# A nanobody against a Bifidobacterium GCN5 N-acetyltransferase

The target is a GCN5 N-acetyltransferase from Bifidobacterium, or possibly one domain of it. Its site combines a helical surface, where hydrophobic and acidic side chains lie close together, with neighboring strands and loops.

Target sequence: MNCMTIRIVPIEPKWFEQKAQVQSRTWRELNQGRIPQGIVDAITPEFALALTRKATQNRDQVTLVAVDADQVIGFAELLRTPRPPTDRPGAAELASLYVLESQHHRGAGRMLVEAGQRAIGNNRLALWVMRFNTNAQEFYRHIGFHETGRTQTEDLGPELEMINYGD

Starting nanobody sequence: QVQLVESGGGMVQPGGSLRLSCAASGFTFSDSIMSWVRRAPGKGPEWVSVISDDGSRTSYADSVEGRFTISRDNAKNTLYLQMNSLKPEDTALYYCARAEVQFMKAKVYWGQGTQVTVSS

Backbone model:
Amino acid sequence: MNCMTIRIVPIEPKWFEQKAQVQSRTWRELNQGRIPQGIVDAITPEFALALTRKATQNRDQVTLVAVDADQVIGFAELLRTPRPPTDRPGAAELASLYVLESQHHRGAGRMLVEAGQRAIGNNRLALWVMRFNTNAQEFYRHIGFHETGRTQTEDLGPELEMINYGD
Amino acid sequence: QVQLVESGGGMVQPGGSLRLSCAASGFTFSDSIMSWVRRAPGKGPEWVSVISDDGSRTSYADSVEGRFTISRDNAKNTLYLQMNSLKPEDTALYYCARAEVQFMKAKVYWGQGTQVTVSS
């Protein structure tokens, strides 16, 4: 039995529904009890599917999925050019990185980031992560990210900037 | 640029009703999750109600459920809040808010608010 066959592949129509399910589920898992319930509930699989379909029309965006035994277990979304407030010349943006909680600690997150860097042709990444999400912050540090000291406070909570290059 | 303009506030006696409106421009209204948020004197923001982009899903704070109804008219780019059985604790500045989902984050844009005062 081969339980360690995680593949990272570009998003394509056959993965759309499963990726949307993962997105809706991980949105709920992250935000439940931390943001207004109506906003948690609004990111349904149908809403996420519409976002996923629209994203494939954006040449600046790369979407990758992690697949194990034909099941999507995680995804990453990268932008070749960071958007404000990130605005880091020469860097790409890691806009989303999520792995189903039951699938954590199998290396899927690192594989997604590394595949994303290869897909965009740029190893320099910037991201924003919620201050309350200490597990994600620890993961990013483990794979070579560090805090820049830049912060922002959105109406749903404060965020920290992290990058994987420079000082 | 995103503009959200609230109207319909005023003074009303306990037990009364008001209907708030929010005129939206500068973004695709029909693709946006919309909310009403209120700020009572000396208090932080309270999320009163949320409505999905097509209006098929709604949610309410426990304090207003059964009394308030959120709705939207996507053809007119307008968000509504029908407020019935008003109580003194509903006194607040009411904001129309757009929750823009960007990847796995939401950014909130606010109007300037409309005052609701419930007093005898």
């Amino acid at each position: 039995m081969n339980c360690m066959t995680i593949r990272i592949v570009p998003i394509e129509p056959k993965w759309f529904e499963q990726k949307a399910q993962v997105q809706s589920r991980t949105w709920r898992e992250l935000n439940q009890g931390r943001i207004p319930q109506g906003i948690v509930d609004a990111i349904t699989p149908e809403f996420a599917l519409a976002l996923t379909r629209k994203a494939t029309q954006n040449r600046d965006q790369v979407t990758l999925v992690a697949v194990d035994a034909d099941q999507v277990i995680g995804f990453a979304e990268l932008l070749r050019t960071p958007r404000p407030p990130t605005d880091r010349p020469g860097a790409a943006e890691l806009a989303s990185l999520y792995v189903l909680e039951s699938q954590h600690h199998r290396g899927a997150g690192r594989m997604l980031v590394e595949a994303g860097q290869r897909a965009i042709g740029n190893n320099r990444l910037a991201l924003w992560v919620m201050r309350f999400n200490t597990n994600a912050q620890e993961f990013y540090r483990h794979i070579g990210f560090h805090e820049t000291g830049r912060t922002q406070t959105e109406d749903l909570g404060p965020e920290l900037e992290m990058i994987n290059y420079g000082d | 640029q995103v503009q959200l303009v609230e109207s319909g506030g005023g003074m009303v006696q306990p037990g009364g009703s008001l209907r708030l409106s929010c005129a939206a421009s500068g973004f695709t209204f029909s693709d946006s999750i919309m909310s009403w948020v209120r700020r009572a004197p000396g208090k932080g923001p309270e999320w009163v109600s949320v409505i999905s982009d097509d209006g098929s899903r709604t949610s309410y704070a426990d304090s207003v459920e059964g009394r308030f109804t959120i709705s939207r008219d996507n053809a007119k780019n307008t968000l509504y809040l029908q407020m019935n059985s008003l109580k003194p604790e509903d006194t607040a500045l009411y904001y129309c808010a757009r929750a823009e989902v960007q990847f796995m984050k939401a950014k909130v844009y606010w109007g300037q608010g409309t005052q609701v005062t419930v007093s005898s």

Residues are numbered sequentially along each chain, not by an antibody scheme. All structures and changes in binding described here are computed, and none has been confirmed by experiment.

At the start, the binder's CDR1, CDR2 and adjacent framework face the target from Pro36 to Phe47, while CDR3 reaches across to the strands and the loop carrying target Asp155. Each candidate is made from, and compared with, the best design so far, called the parent sequence.

## Candidate 1: R57A and M104I

Where R57A and M104I are made, predicted affinity slips. In the parent sequence, CDR2 Arg57 rests on target Thr44, and CDR3 Met104 lies among target Gln23, Thr26, Trp27, Phe75 and Tyr98. Alanine shortens one side chain and isoleucine branches the other, but the candidate cannot be placed reliably, and either could be responsible. Neither is kept.

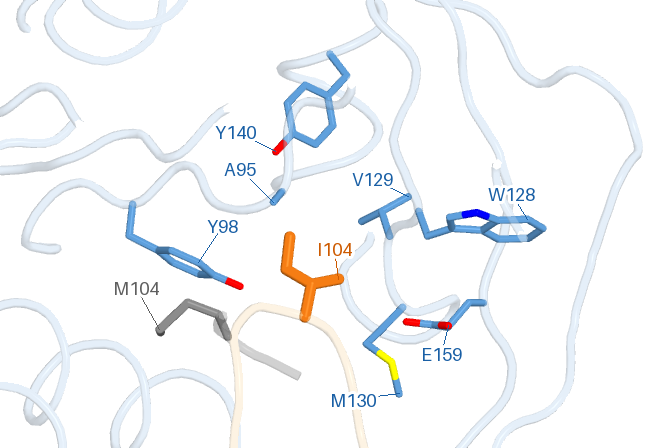
M104I laid onto the parent's pose, with the old side chain gray, the new one orange, and target residues including Tyr98 and Trp128 blue. The close-ups each come from a single predicted structure, whose polar contacts are dashed; the discussion ignores those that don't recur across predictions.

## Candidate 2: M104W and K107R

M104W and K107R, when placed in the parent sequence, shift computed binding sharply for the worse. CDR3 Lys107 only grazes target Glu154, and arginine preserves its charge. The likelier difficulty is fitting a rigid indole where flexible Met104 sits, although no dependable pose confirms this. Both are dropped.

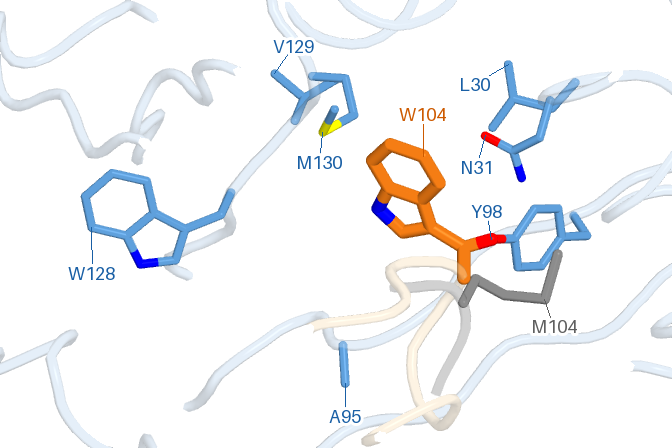
M104W with target Leu30, Tyr98 and Trp128.

## Candidate 3: A106L

A106L renders the binder far more potent in predicted binding. Ala106, in CDR3, scarcely reaches target Trp27 and Leu156, whereas leucine settles against target Ile35, Ile39 and Leu156, probably burying hydrophobic surface that a methyl group leaves open.

Nearby, binder Val108 trades its contact with target Leu156 for a backbone hydrogen bond to target Asp155. Binder Trp110 loses its hydrogen bond to that aspartate, and binder Val101 leaves target Phe47. A106L is carried forward.

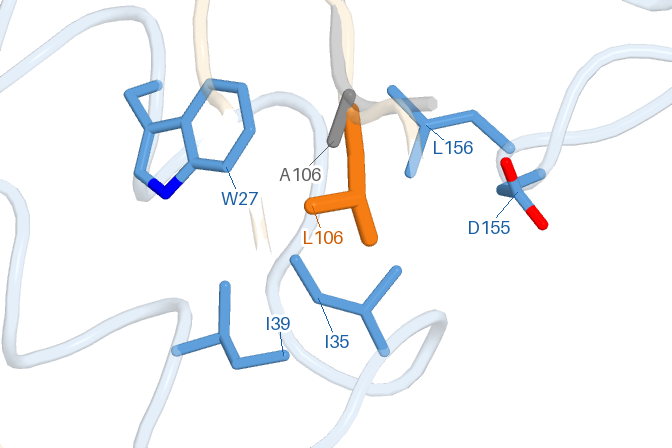
A106L with target Ile35, Ile39 and Leu156.

## Candidate 4: I33P, D53H and R57Y

After I33P, D53H and R57Y, modelled binding is greatly reduced. In CDR1, Pro33 keeps isoleucine's contact with target Phe47 but loses Ala42. In CDR2, His53 meets target Phe47 as aspartate does, and Tyr57 adds target Asp41 and Ala42 to Thr44. These modest changes do not explain so large a loss. The parent sequence stands.

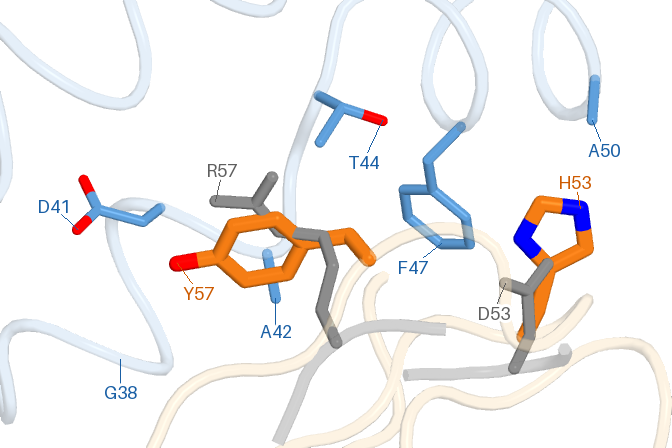
R57Y and D53H with target Asp41, Ala42, Thr44 and Phe47.

## Candidate 5: R57Y, V101W and F103V

Introduce R57Y, V101W and F103V, and the result is a steep decline in predicted binding. In the parent's CDR3, Val101 touches target Trp27 and Ile43, while Phe103 lies against target Gln61, Glu77, Leu79, Arg83 and Ala95. Tryptophan may crowd the first space and valine underfill the second, but no reliable pose emerges. All three are discarded.

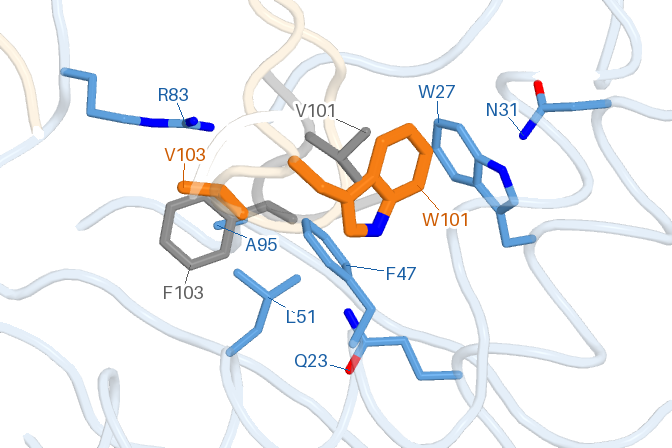
F103V and V101W laid onto the parent's pose, with target Trp27, Phe47, Arg83 and Ala95.

## Candidate 6: V108I

Where V108I is made, computed affinity is essentially preserved. Either CDR3 residue leans on target Asp155 and hydrogen-bonds to it through the backbone, so the extra carbon seems to add little. The parent sequence retains valine.

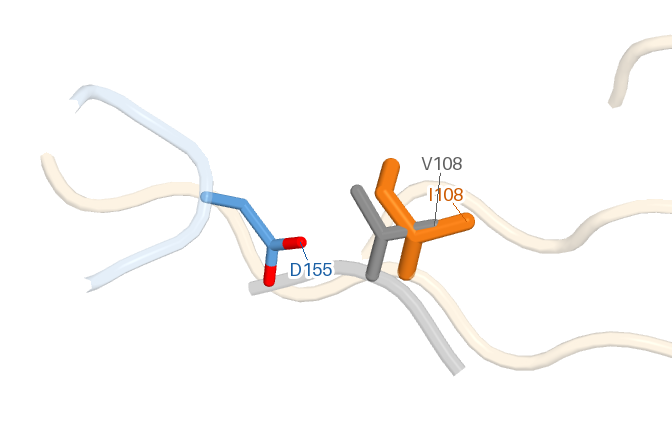
V108I beside target Asp155.

## Candidate 7: R57Y and F103R

Placed in the parent sequence, R57Y and F103R shift predicted binding very unfavorably. Arginine at binder position 103 might in principle pair with target Glu77, but it also removes a ring from target Leu79 and Ala95 and could repel target Arg83. With the pose uncertain and position 57 also changed, this remains an inference. Neither is adopted.

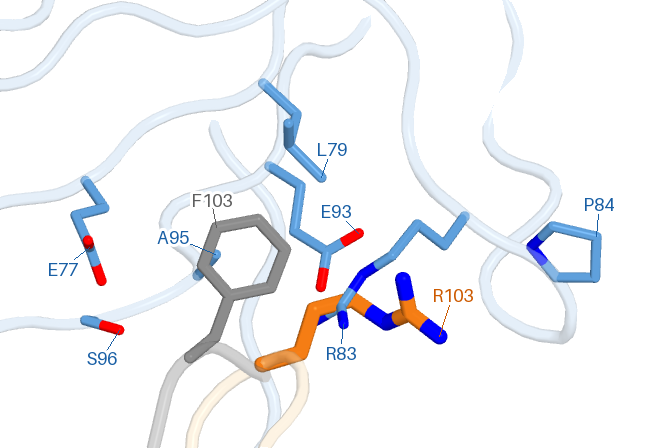
F103R laid onto the parent's pose, with target Glu77, Leu79 and Arg83.

## Candidate 8: I33A, R57T and F103N

I33A, R57T and F103N render the binder much less potent in modelled binding. Each shrinks a side chain that touches the target: Ile33 at target Ala42 and Phe47, Arg57 at target Thr44, and Phe103 on the strands. Lost packing is a plausible cause, though the new contacts cannot be assigned. The set is dropped.

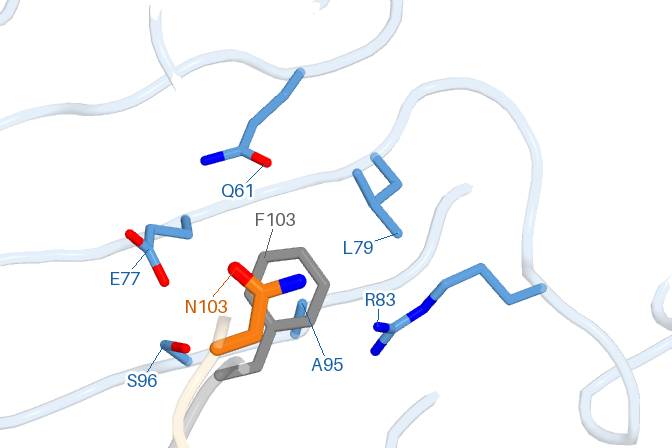
F103N with target Gln61, Glu77, Leu79 and Ala95.

## Candidate 9: M104V

After M104V, predicted binding is severely reduced. Valine touches target Tyr98 and makes a backbone hydrogen bond to it, but gives up target Gln23, Thr26, Trp27 and Phe75. The binder shifts, bringing its Leu106 onto target Trp27 and its Lys107 onto target Glu154, while its Asp53 leaves target Phe47. This single replacement suggests that methionine's reach into an aromatic pocket matters. Met104 stays.

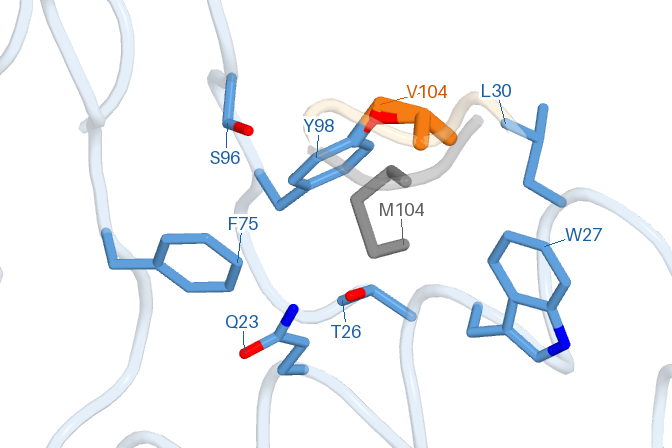
M104V with target Gln23, Trp27, Phe75 and Tyr98.

## Candidate 10: V50T

Introduce V50T, and a large decline in computed binding follows. CDR2 Val50 sits against target Gly38 and Ile39. With threonine the pose moves, the residue merely brushes target Ala50, and framework Trp47 loses target Ile39. The two side chains are nearly the same size, so the cost probably comes from putting a hydroxyl in a nonpolar contact. Valine is retained.

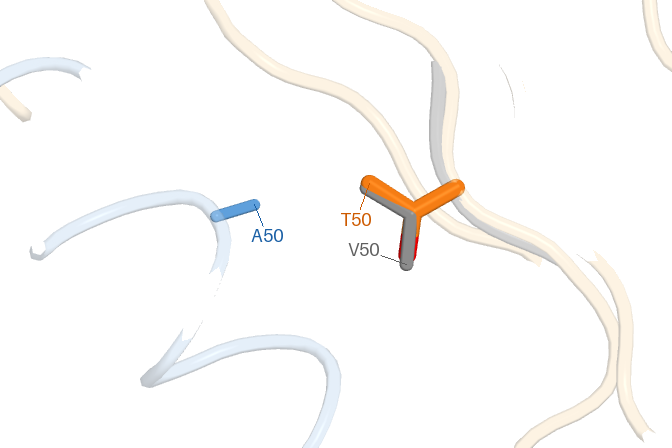
V50T with target Ala50, the old binder laid onto the new pose.

## Candidate 11: I33L, D53Y and F103H

Where I33L, D53Y and F103H are made, expected affinity falls. Binder Leu33 and Tyr53 keep their predecessors' partners. His103 gains a hydrogen bond to target Glu77 and a backbone hydrogen bond to target Ser96, but loses target Gln61 and Leu79. Polar bonds may not repay the lost packing, although histidine's share is not isolated. None is kept.

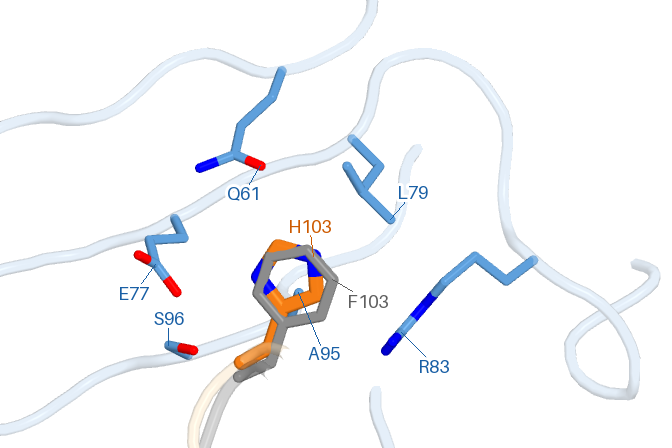
F103H with target Glu77, Leu79 and Ser96.

## Candidate 12: D54N

D54N, when placed in the parent sequence, leaves predicted binding about where it is. Neither aspartate nor its neutral amide makes a lasting contact with the target from this CDR2 position, and the parent sequence is unchanged.

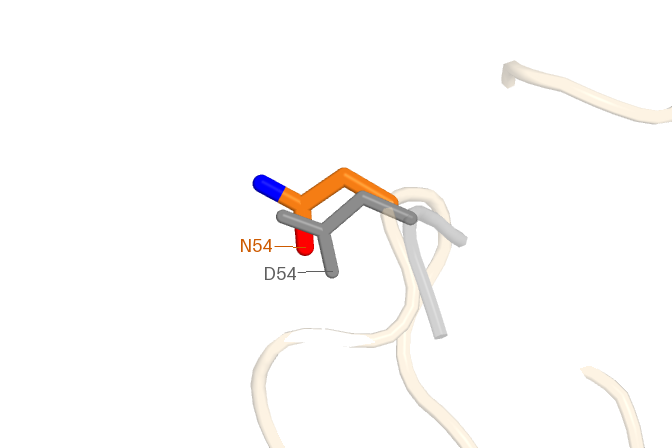
D54N, with no target residue close enough to be drawn.

## Candidate 13: D53F, R57Y and V108I

D53F, R57Y and V108I render the binder more potent in computed binding. Binder Asp53 touches only target Phe47, whereas Phe53 spans Glu46, Phe47 and Ala50. Tyr57 exchanges target Thr44 for Asp41 and Ala42, hydrogen-bonding to the aspartate, and Ile108 behaves like valine. Binder Ile33 also gains target Ile43, and binder Val101 regains target Phe47.

Since V108I alone is neutral, broader aromatic coverage of the helical surface is the likely benefit, though the two rings cannot be credited separately. All three are carried forward.

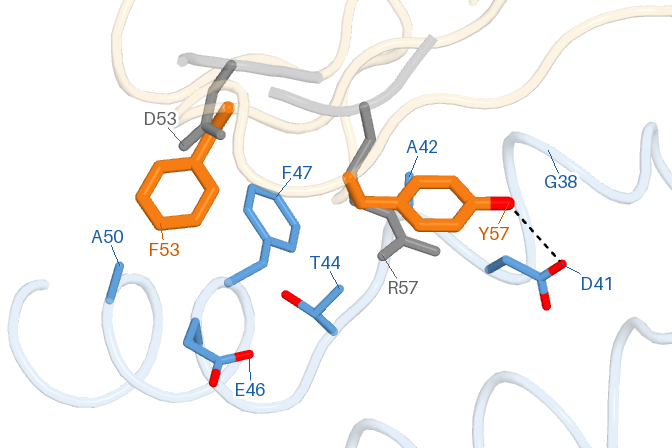
R57Y and D53F with target Asp41, Ala42, Glu46, Phe47 and Ala50.

## Candidate 14: I33P

After I33P, modelled binding is about the same. Proline holds target Ala42 and Phe47 while releasing Ile43, a contact that appears dispensable. The loss in candidate 4 may therefore reflect His53 or that particular combination more than proline itself. Ile33 remains in the parent sequence.

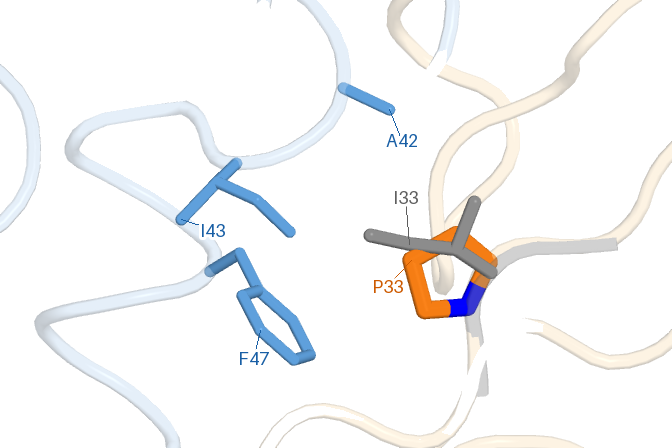
I33P with target Ala42, Ile43 and Phe47.

## Candidate 15: V50T, F53V and F103D

Introduce V50T, F53V and F103D, and predicted binding drops steeply, with no trustworthy pose. V50T is already costly alone. In addition, Val53 removes the ring lying on target Phe47, and Asp103 would put a negative charge near target Glu77. Each may contribute, and none is retained.

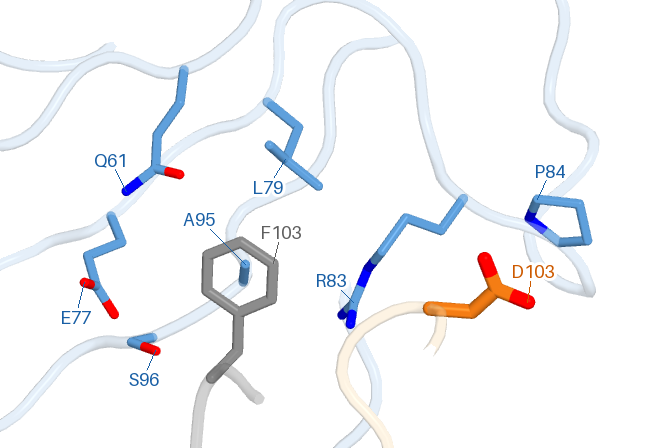
F103D laid onto the parent's pose, with target Glu77, Leu79 and Arg83.

## Candidate 16: F53M and Y57I

Where F53M and Y57I are made, computed affinity slips. Met53 reaches the same target residues as phenylalanine, but Ile57 only skims target Asp41 and Thr44, without tyrosine's hydrogen bond or close packing. The contacts point toward position 57, without excluding a cost at 53. Both aromatic residues stay.

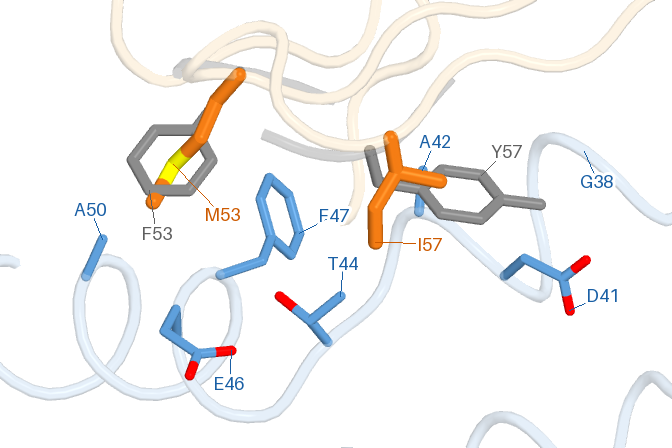
F53M and Y57I with target Asp41, Thr44, Glu46 and Phe47.

## Candidate 17: D54N and A99L

D54N and A99L, when placed in the parent sequence, shift predicted binding favorably. In CDR3, Leu99 rests on target Ile39, which alanine hardly reaches. Binder Asn54 and Ser56 now hydrogen-bond to target Glu46, and binder Lys105 settles against target Glu159. In exchange, binder Ile33, Val50 and Val101 lose target Ile43, Ile39 and Trp27, respectively.

D54N is neutral in an earlier parent but finds a partner here, so leucine cannot take sole credit. Both are carried forward.

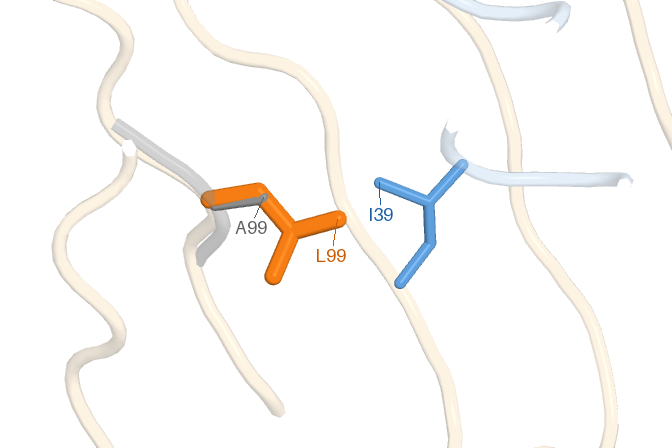
A99L beside target Ile39.

## Candidate 18: V50L, S52D and L106Y

After V50L, S52D and L106Y, expected binding is reduced. Binder Leu106 by now touches only target Leu156, and tyrosine adds target Trp27, Ile35, Ile39 and Asp155. However, Leu50 meets target Ala42 instead of Gly38, and CDR2 Asp52, replacing a serine with no steady partner, approaches the like charge of target Glu46. Repulsion or crowding may outweigh the wider contact. None is kept.

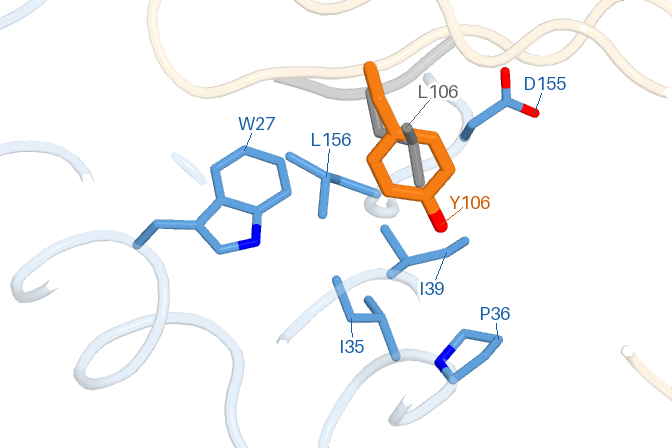
L106Y with target Trp27, Ile35, Ile39 and Leu156.

## The resulting design

The best design is candidate 17, which carries D53F, D54N, R57Y, A99L, A106L and V108I. Its interface is modelled with confidence, and it is predicted to bind far better than the starting nanobody.

Final sequence: QVQLVESGGGMVQPGGSLRLSCAASGFTFSDSIMSWVRRAPGKGPEWVSVISFNGSYTSYADSVEGRFTISRDNAKNTLYLQMNSLKPEDTALYYCARLEVQFMKLKIYWGQGTQVTVSS

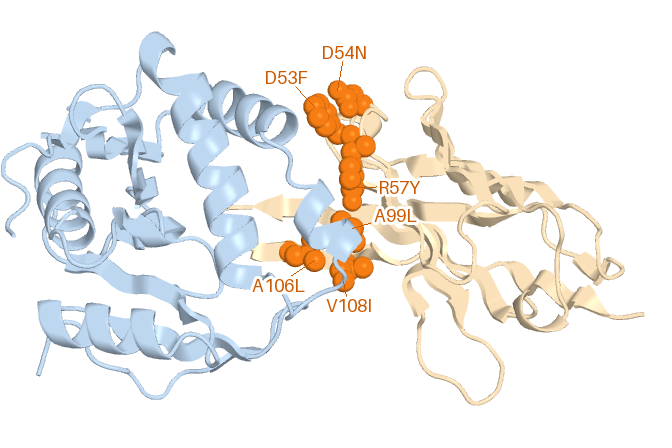
The final complex, with the target pale blue, the binder pale orange and side chains that differ from the start as orange spheres.

## What this target wants from a binder

The predictions favor a largely hydrophobic CDR3. Binder Met104 supplies a long, flexible chain among target Trp27, Phe75 and Tyr98, and binder Phe103 lays a nonpolar ring over target Leu79 and Ala95. Every candidate altering either fares worse, although Phe103 is never replaced alone. Leucine at 106 gives the only gain traceable to a single replacement, while Leu99 covers target Ile39 and Lys105 forms a salt bridge with target Glu159.

On the helical surface, the favored combination is valine at binder position 50, aromatic rings at 53 and 57, and neutral hydrogen-bonding groups at 54 and 56 facing target Glu46. In the final model Tyr57 keeps its packing but not its hydrogen bond, and binder Asp31 pairs with target Lys54. Binder position 33 accepts isoleucine or proline, and 108 valine or isoleucine.

The predictions argue against a short, branched residue at 104 and a hydroxyl at 50. Less directly, they disfavor a bulky ring at 104, small or polar residues at 103, and added negative charge near target Glu46 or Glu77.